Tuning a minibinder against a Saprospiraceae protein

The target was a T9SS type A sorting domain-containing protein from Saprospiraceae, possibly just one domain of it.

Target sequence: MQLLTKSGPQSIRRNINMRSLWIEYPRIQSGNDVLAVLFNREQADKMFKLPILMADSQGIEIKLPSFLTGMFYLKVEDGDQSFLRQIAIQ

Starting binder sequence: NEEEVIEHLMKFLKKHVSDKDDKREFKKIVKIYKKAPKDKKVRKIVLKMLFRLLDSIFSSQNQ

Structure prediction before any mutation:
Amino acid sequence: MQLLTKSGPQSIRRNINMRSLWIEYPRIQSGNDVLAVLFNREQADKMFKLPILMADSQGIEIKLPSFLTGMFYLKVEDGDQSFLRQIAIQ
Amino acid sequence: NEEEVIEHLMKFLKKHVSDKDDKREFKKIVKIYKKAPKDKKVRKIVLKMLFRLLDSIFSSQNQ
């Protein structure tokens, strides 16, 4: 079972004006702490923990740091669900 | 913090790596790290290897 690319969100959409990502996936709500982190090989000594702006049954919205550009791995942990996606931030 | 990144990636890969060759590479990385986890040189090598493994996994899944 290959969980890194085929299992995960239905979509990831960039909101450029808000500098955020909407990550669409079905969530079983209730008290879950969501962890969203970015990392890449250019700044391999750091994880960028991302604020969760909103979370509902259809997904989460996460805030992007204003100083980050390039290719990142986005990891989301949400209860028993976790997934990893490669994303580009311009 | 290199240690935090390493442990986060190792936890994820341990749970999700399924390919036999990828598992072998992952175990090699874990062994190197555990011998000297506080050595800065070792941490940099381990991070490089982890990201190379990650890139390889995503590249092979996209083909």

All structures and binding changes here came from a computer model's assessment of each variant, not from measurement.

The first mutant carried N1Q, at the binder's N terminus, and H8N, in helix 1. The starting design had no reliable placement on the target, so neither Asn1 nor His8 had identifiable partners. The mutant ranked worse. It could not be placed either, leaving no contacts to explain the result, and the starting design remained the current lead.

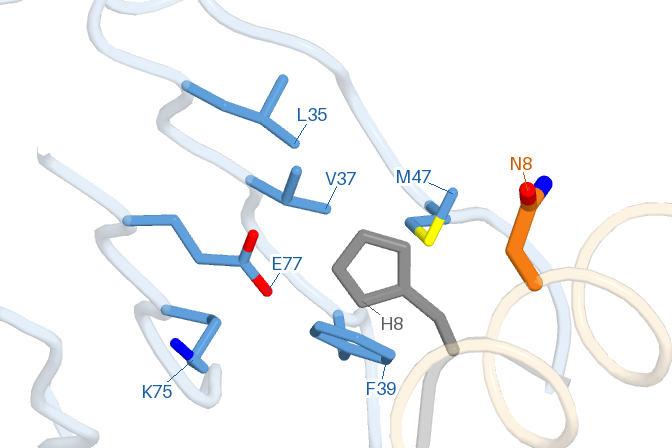
H8N is shown with the old side chain in gray, the new one in orange and target residues, including Phe39, Met47 and Lys75, in blue. Throughout, dashed lines are the polar contacts of just the one model drawn; only those that persist from model to model count as bonds in the text.

L47M and F51M put flexible methionines into helix 3 in place of Leu47 and Phe51, whose contacts were likewise unknown. The calculation disfavored the pair. The binding geometry stayed uncertain, so the decline could not be traced to any interaction.

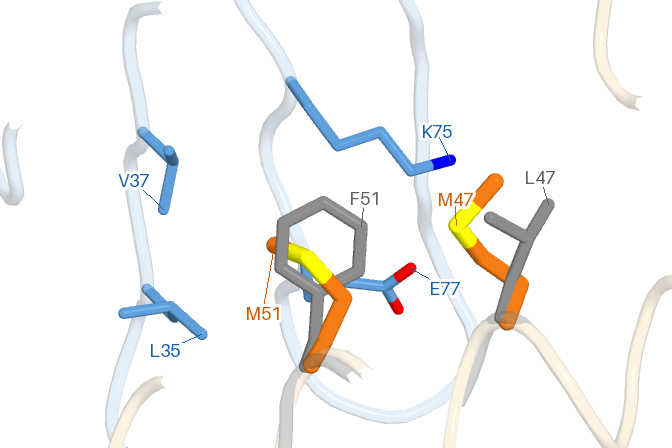
F51M and L47M appear with target Leu35, Val37, Lys75 and Glu77, the old binder overlaid on the new pose.

E4D and V5A shortened neighboring side chains in helix 1, neither with a known partner. This mutant was predicted to bind more weakly. Again no dependable complex emerged to suggest why.

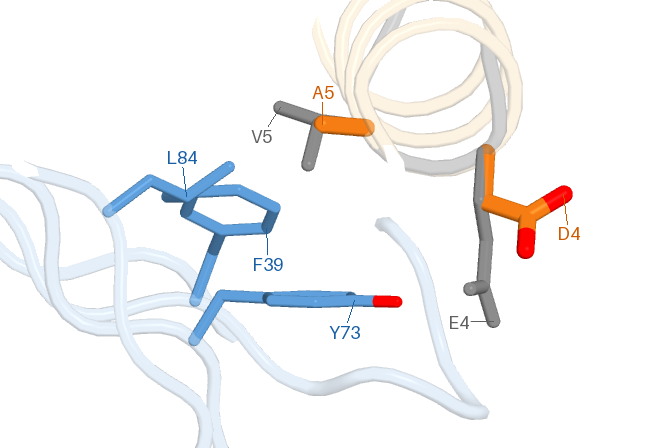
V5A and E4D appear with target Phe39, Tyr73 and Leu84, the old binder overlaid on the new pose.

H8Q exchanged a ring in helix 1 for a flexible amide, while R52D reversed a charge in helix 3. Neither old residue had assignable contacts. The mutant ranked far better and became the current lead. The binder now had a defined position, with Gln8 resting against target Phe39 and Met47 and hydrogen-bonding to target Lys75, and Asp52 forming a salt bridge with target Arg41. The old Arg52 may have repelled that arginine, although the shares of the two mutations could not be separated.

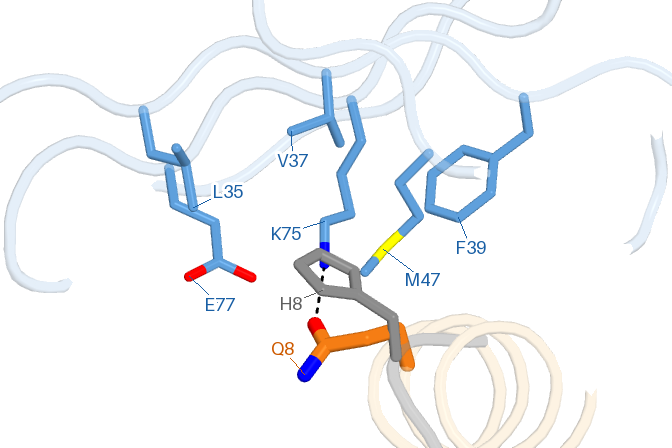
H8Q is shown among target residues including Phe39, Met47 and Lys75.

L9I and K48D were added to that design. Leu9 in helix 1 had lain against target Phe39, and Lys48 in helix 3 had only grazed target Arg41. Tighter binding was predicted, and both mutations joined the current lead. Ile9 kept the contact with target Phe39, while Asp48 formed a salt bridge with target Arg41. Elsewhere, binder Val5 moved from target Phe39 to Met47, binder Gln8 left target Phe39, and binder Phe51 lost a backbone hydrogen bond to target Arg41. Turning another like-charge encounter into an attraction was a plausible source of the gain, though Ile9 may have contributed.

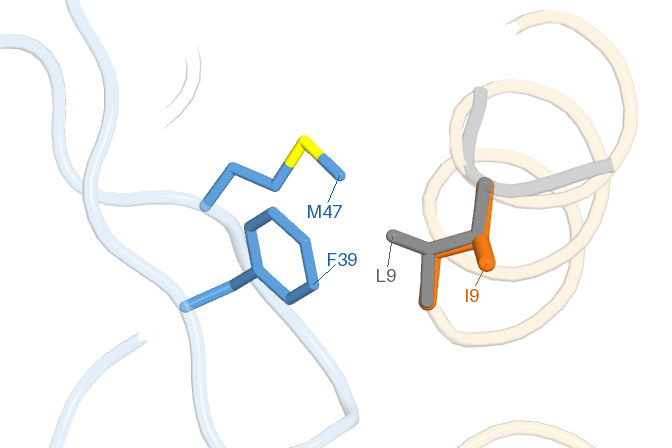
L9I is shown beside target Phe39 and Met47.

K11D in helix 1 and K20P in helix 2 replaced lysines that had no lasting contact with the target. The result ranked worse than the current lead. The new residues did not engage the target either, so contacts offered no explanation. Aspartate and proline generally support helices less well than lysine, which may have mattered.

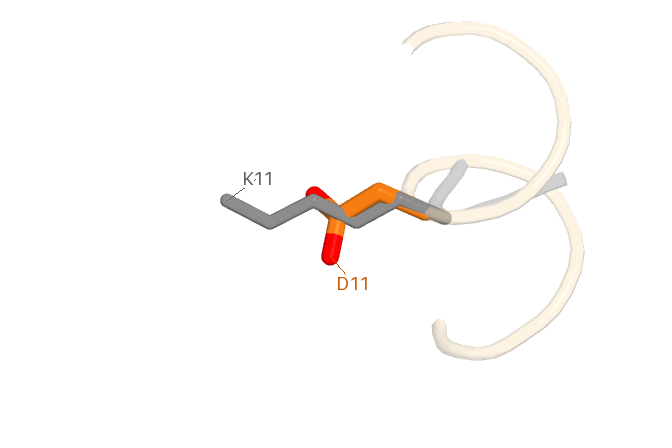
K11D is shown with no target residue near enough to draw.

N1S came with Q8H, which restored the original histidine. Asn1 had made a backbone-to-backbone hydrogen bond with target Asp45, and Gln8 had touched target Met47 and hydrogen-bonded to target Lys75. The calculation strongly disfavored this mutant. Yet those interactions survived, with His8 also leaning on target Lys75 and binder Phe12 trading target Ser82 for Leu4. The contacts did not account for so large a drop. Together with the earlier gain involving H8Q, it hinted that glutamine's reach and flexibility suited position 8, though that change was never tested alone.

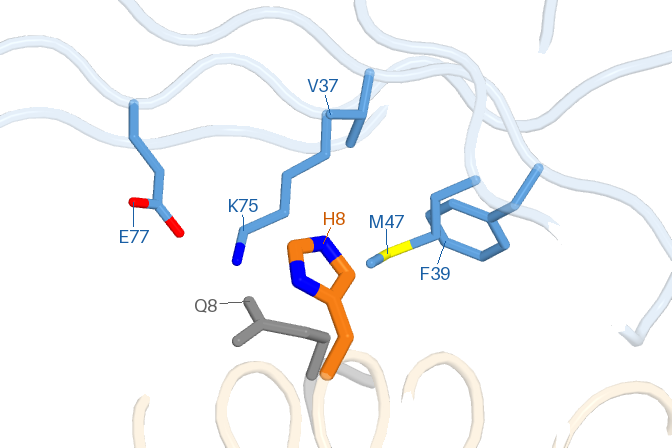
Q8H is shown with target Val37, Phe39, Met47, Lys75 and Glu77.

K15F and S18W introduced aromatic side chains. Lys15 in helix 1 had hydrogen-bonded to the backbone of target Asp80, and Ser18 in the following loop to that of target Gln2 and Leu3. Predicted binding weakened. Phe15 found no stable partner, and Trp18 lay against target Thr5 without the serine's hydrogen bonds. Exposed backbone offers polar groups, and the added nonpolar contact probably could not repay the bonds lost there.

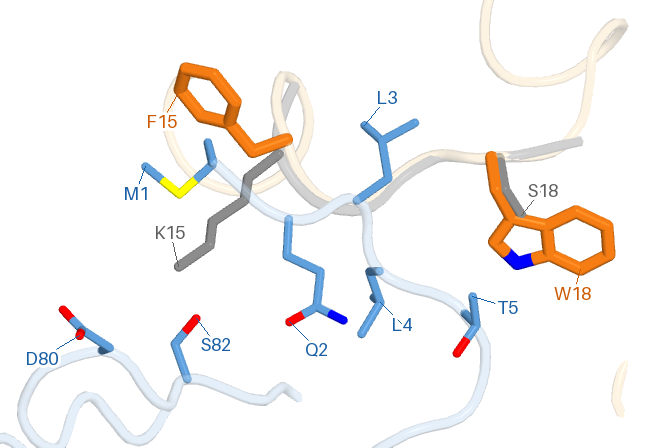
S18W and K15F are shown with target Met1 through Thr5, Asp80 and Ser82.

S18T added a methyl group to the same loop serine, and D55W placed a bulky ring system in helix 3. Ser18 had bonded to the target's N-terminal backbone, while Asp55 had formed a salt bridge with target Arg41 and hydrogen-bonded to target Tyr73 through both side chain and backbone. The mutant ranked far worse. It no longer had a credible position on the target. Tryptophan cannot supply aspartate's charge, making D55W the likelier cause, although S18T was not cleared.

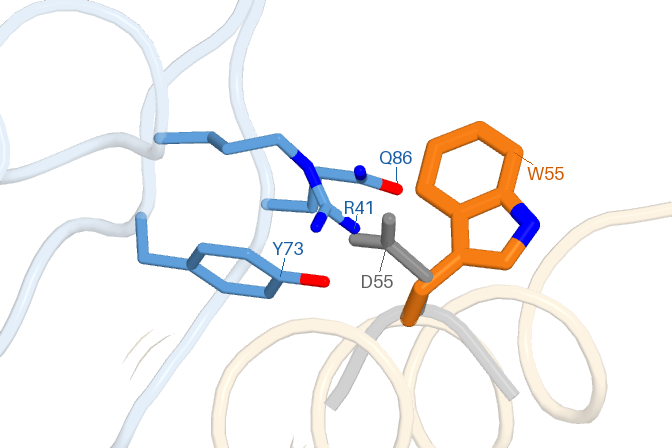
D55W appears with target Arg41, Tyr73 and Gln86, the mutant overlaid on the earlier design's pose.

K15D and F58W altered the lysine that reached the backbone of target Asp80 and a helix 3 phenylalanine seated against target Tyr73, Leu84 and Arg85. The pair was predicted to bind much more weakly. Asp15 made no persistent contact, consistent with a carboxylate being unable to donate the lysine's hydrogen bond. Trp58 kept target Tyr73 and Arg85 and gained packing and a hydrogen bond with target Gln86, but lost target Leu84. The larger ring may have fitted this patch poorly, though either mutation could have been responsible.

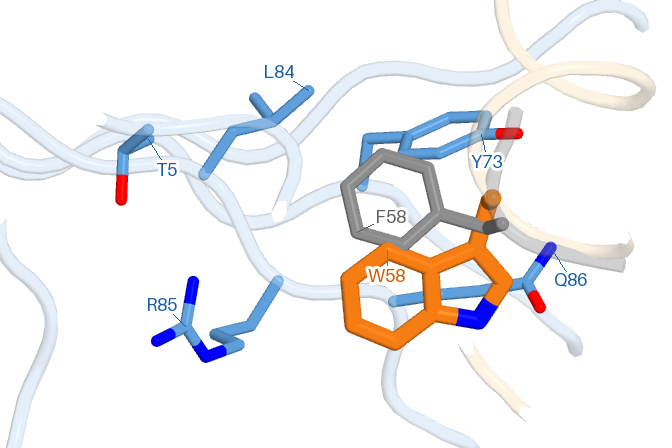
F58W is shown with target Thr5, Tyr73, Leu84, Arg85 and Gln86.

F12L and F58L swapped two rings for leucines. Phe12 in helix 1 had nestled among target Thr5, Lys75, Ser82, Phe83 and Leu84, and Phe58 against target Tyr73, Leu84 and Arg85. This combination was heavily disfavored by the calculation. Leu12 touched only target Phe39, Lys75 and Leu84, while binder His16 picked up target Phe83. Leu58 kept its neighbors, but the backbones of binder Leu54 and Asp55 lost their hydrogen bonds to target Tyr73. Hydrophobic character alone seemed insufficient, with a broad, flat ring probably needed at one or both sites.

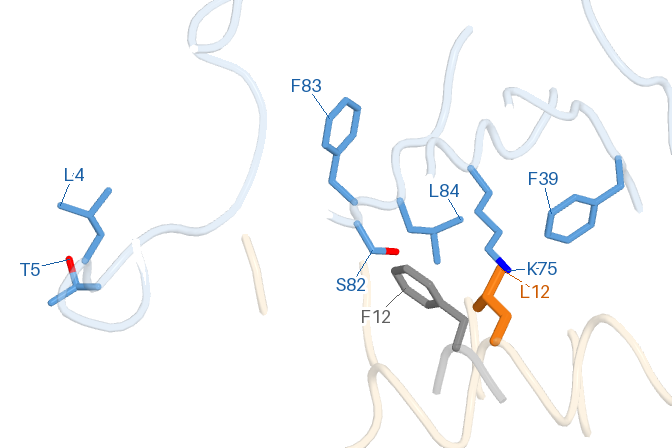
F12L is shown among target residues including Phe39, Lys75, Phe83 and Leu84.

D21E in helix 2 and D39T in a loop changed aspartates with no regular target partners. The ranking was essentially unchanged, and the current lead was kept. Both new residues stayed out of contact, while binder Gln61 gained target Leu3 and binder Val5 lost target Ala44. These mutations were probably tolerated because they lay outside the interface.

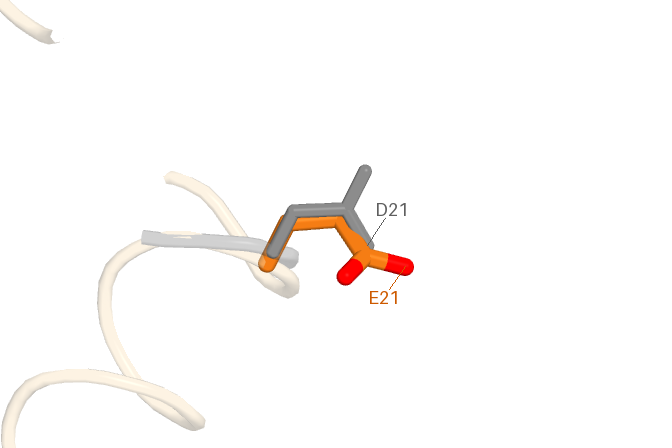
D21E is shown without target residues, none being close enough.

F12Y added a hydroxyl to the ring lying against target Thr5, Lys75 and Ser82 through Leu84, and F58I replaced the ring beside target Tyr73, Leu84 and Arg85. Much weaker binding was predicted. Tyr12 lost target Thr5 and Ser82, and Ile58 retained only target Tyr73. The backbone bonds from binder Leu54 and Asp55 to that tyrosine disappeared again. Gains elsewhere, including a salt bridge from binder Lys11 to target Glu77, did not compensate. The repeated loss suggested that branched aliphatic residues at position 58 altered how helix 3 sat, although position 12 changed both times too.

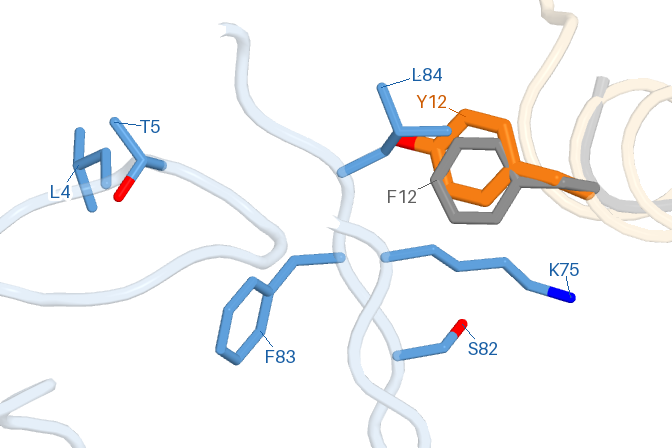
F12Y is shown with target Leu4, Thr5, Lys75 and Ser82 through Leu84.

D48E lengthened one helix 3 acid, and D55I made another nonpolar. Both aspartates had paired with target Arg41, and Asp55 had also bonded to target Tyr73. The mutant ranked far worse, and its placement became unreliable. Since glutamate preserved the charge at position 48, and the D55W mutant had behaved similarly, losing Asp55 was the more likely explanation.

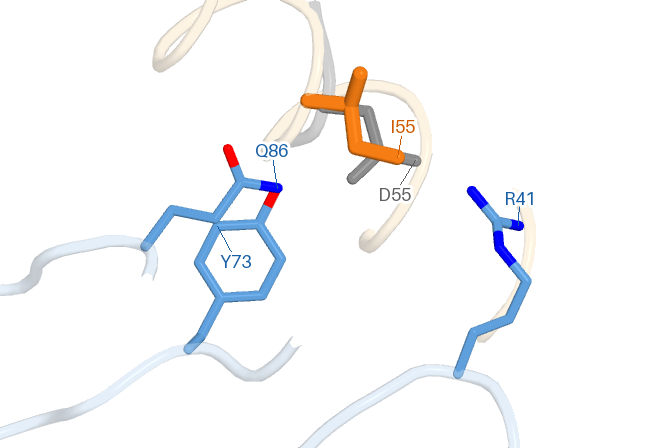
D55I appears with target Arg41, Tyr73 and Gln86, the mutant overlaid on the earlier design's pose.

L47Y and F58Q both lay in helix 3, where Leu47 had touched target Ala44 and Phe58 had covered target Tyr73, Leu84 and Arg85. The calculation disfavored them by a wide margin. Tyr47 kept target Ala44, leaned on target Arg41 and hydrogen-bonded to the backbone of target Asn40 and Arg41. Gln58 merely brushed target Tyr73, Arg85 and Gln86. Helix 1 contacts also shifted, with binder Glu2 and Val5 leaving target Asp45. Lost ring packing at position 58 probably outweighed the new bonds, though the tyrosine could itself have disturbed the fit.

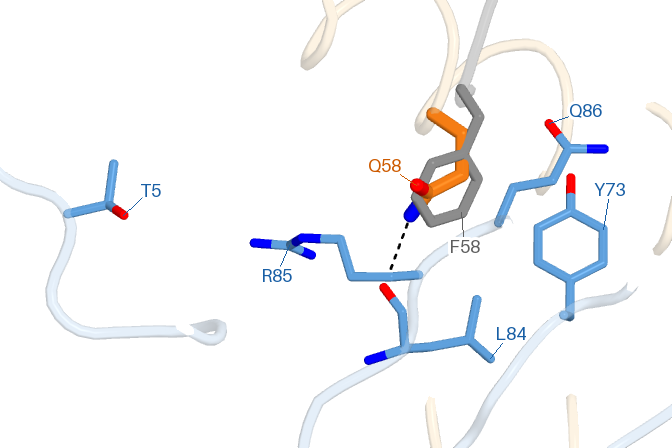
F58Q is shown with target Thr5, Tyr73, Leu84, Arg85 and Gln86.

F12W enlarged the ring that had contacted target Thr5, Lys75 and Ser82 through Leu84, while R43L replaced a helix 3 arginine with no consistent partner. This mutant was predicted to bind more weakly. Trp12 touched only target Leu84, and Leu43 stayed unengaged. Binder His16 lost its hydrogen bond to target Ser82, and binder Val5 its contact with target Ala44. Tryptophan was probably too large to settle where phenylalanine had, although an indirect effect of R43L remained possible.

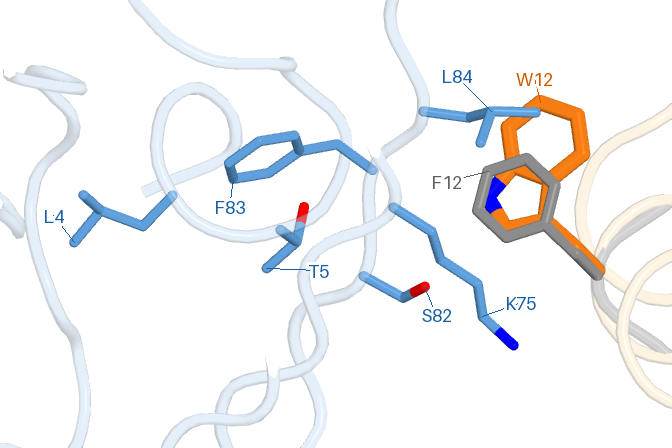
F12W is shown with target Leu4, Thr5, Lys75 and Ser82 through Leu84.

The best design overall carried H8Q, L9I, K48D and R52D. It ranked far better than the start and had a confidently predicted interface.

Final binder sequence: NEEEVIEQIMKFLKKHVSDKDDKREFKKIVKIYKKAPKDKKVRKIVLDMLFDLLDSIFSSQNQ

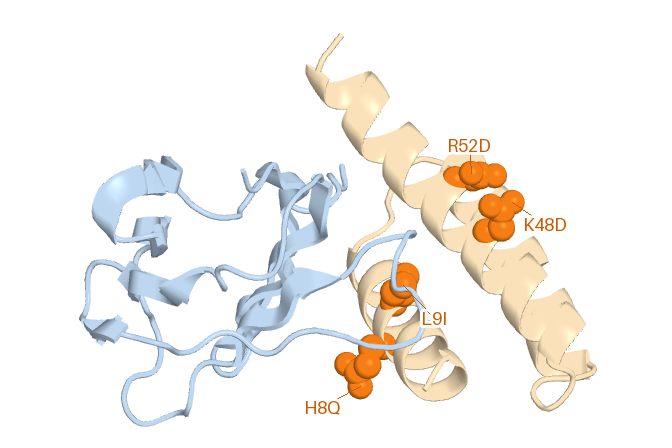
The final complex is shown with the target in pale blue, the binder in pale orange and the H8Q, L9I, K48D and R52D side chains as orange spheres.

The predictions favored a binder that met this target mainly through helices 1 and 3. On helix 3, they favored aspartates at positions 48, 52 and 55 around target Arg41, with Asp55 also bonding to target Tyr73. Binder Phe51 and Leu54 packed against that tyrosine, as did Phe58, which also reached target Leu84 and Arg85. On helix 1, the preferred arrangement had glutamine at position 8 by target Met47 and Lys75, aliphatic Val5 and Ile9 against target Met47 and Phe39 respectively, and phenylalanine at position 12 against the target strand from Ser82 to Leu84. Binder Lys15 and Ser18 supplied polar side chains for the target's loop backbone.

Because mutations came in pairs, these individual preferences remained inferences. Taken together, the predictions argued against positive charges facing target Arg41, nonpolar replacements for binder Asp55, aromatic residues in place of the hydrogen-bonding ones at positions 15 and 18, and larger, smaller or more polar substitutes for binder Phe12 and Phe58.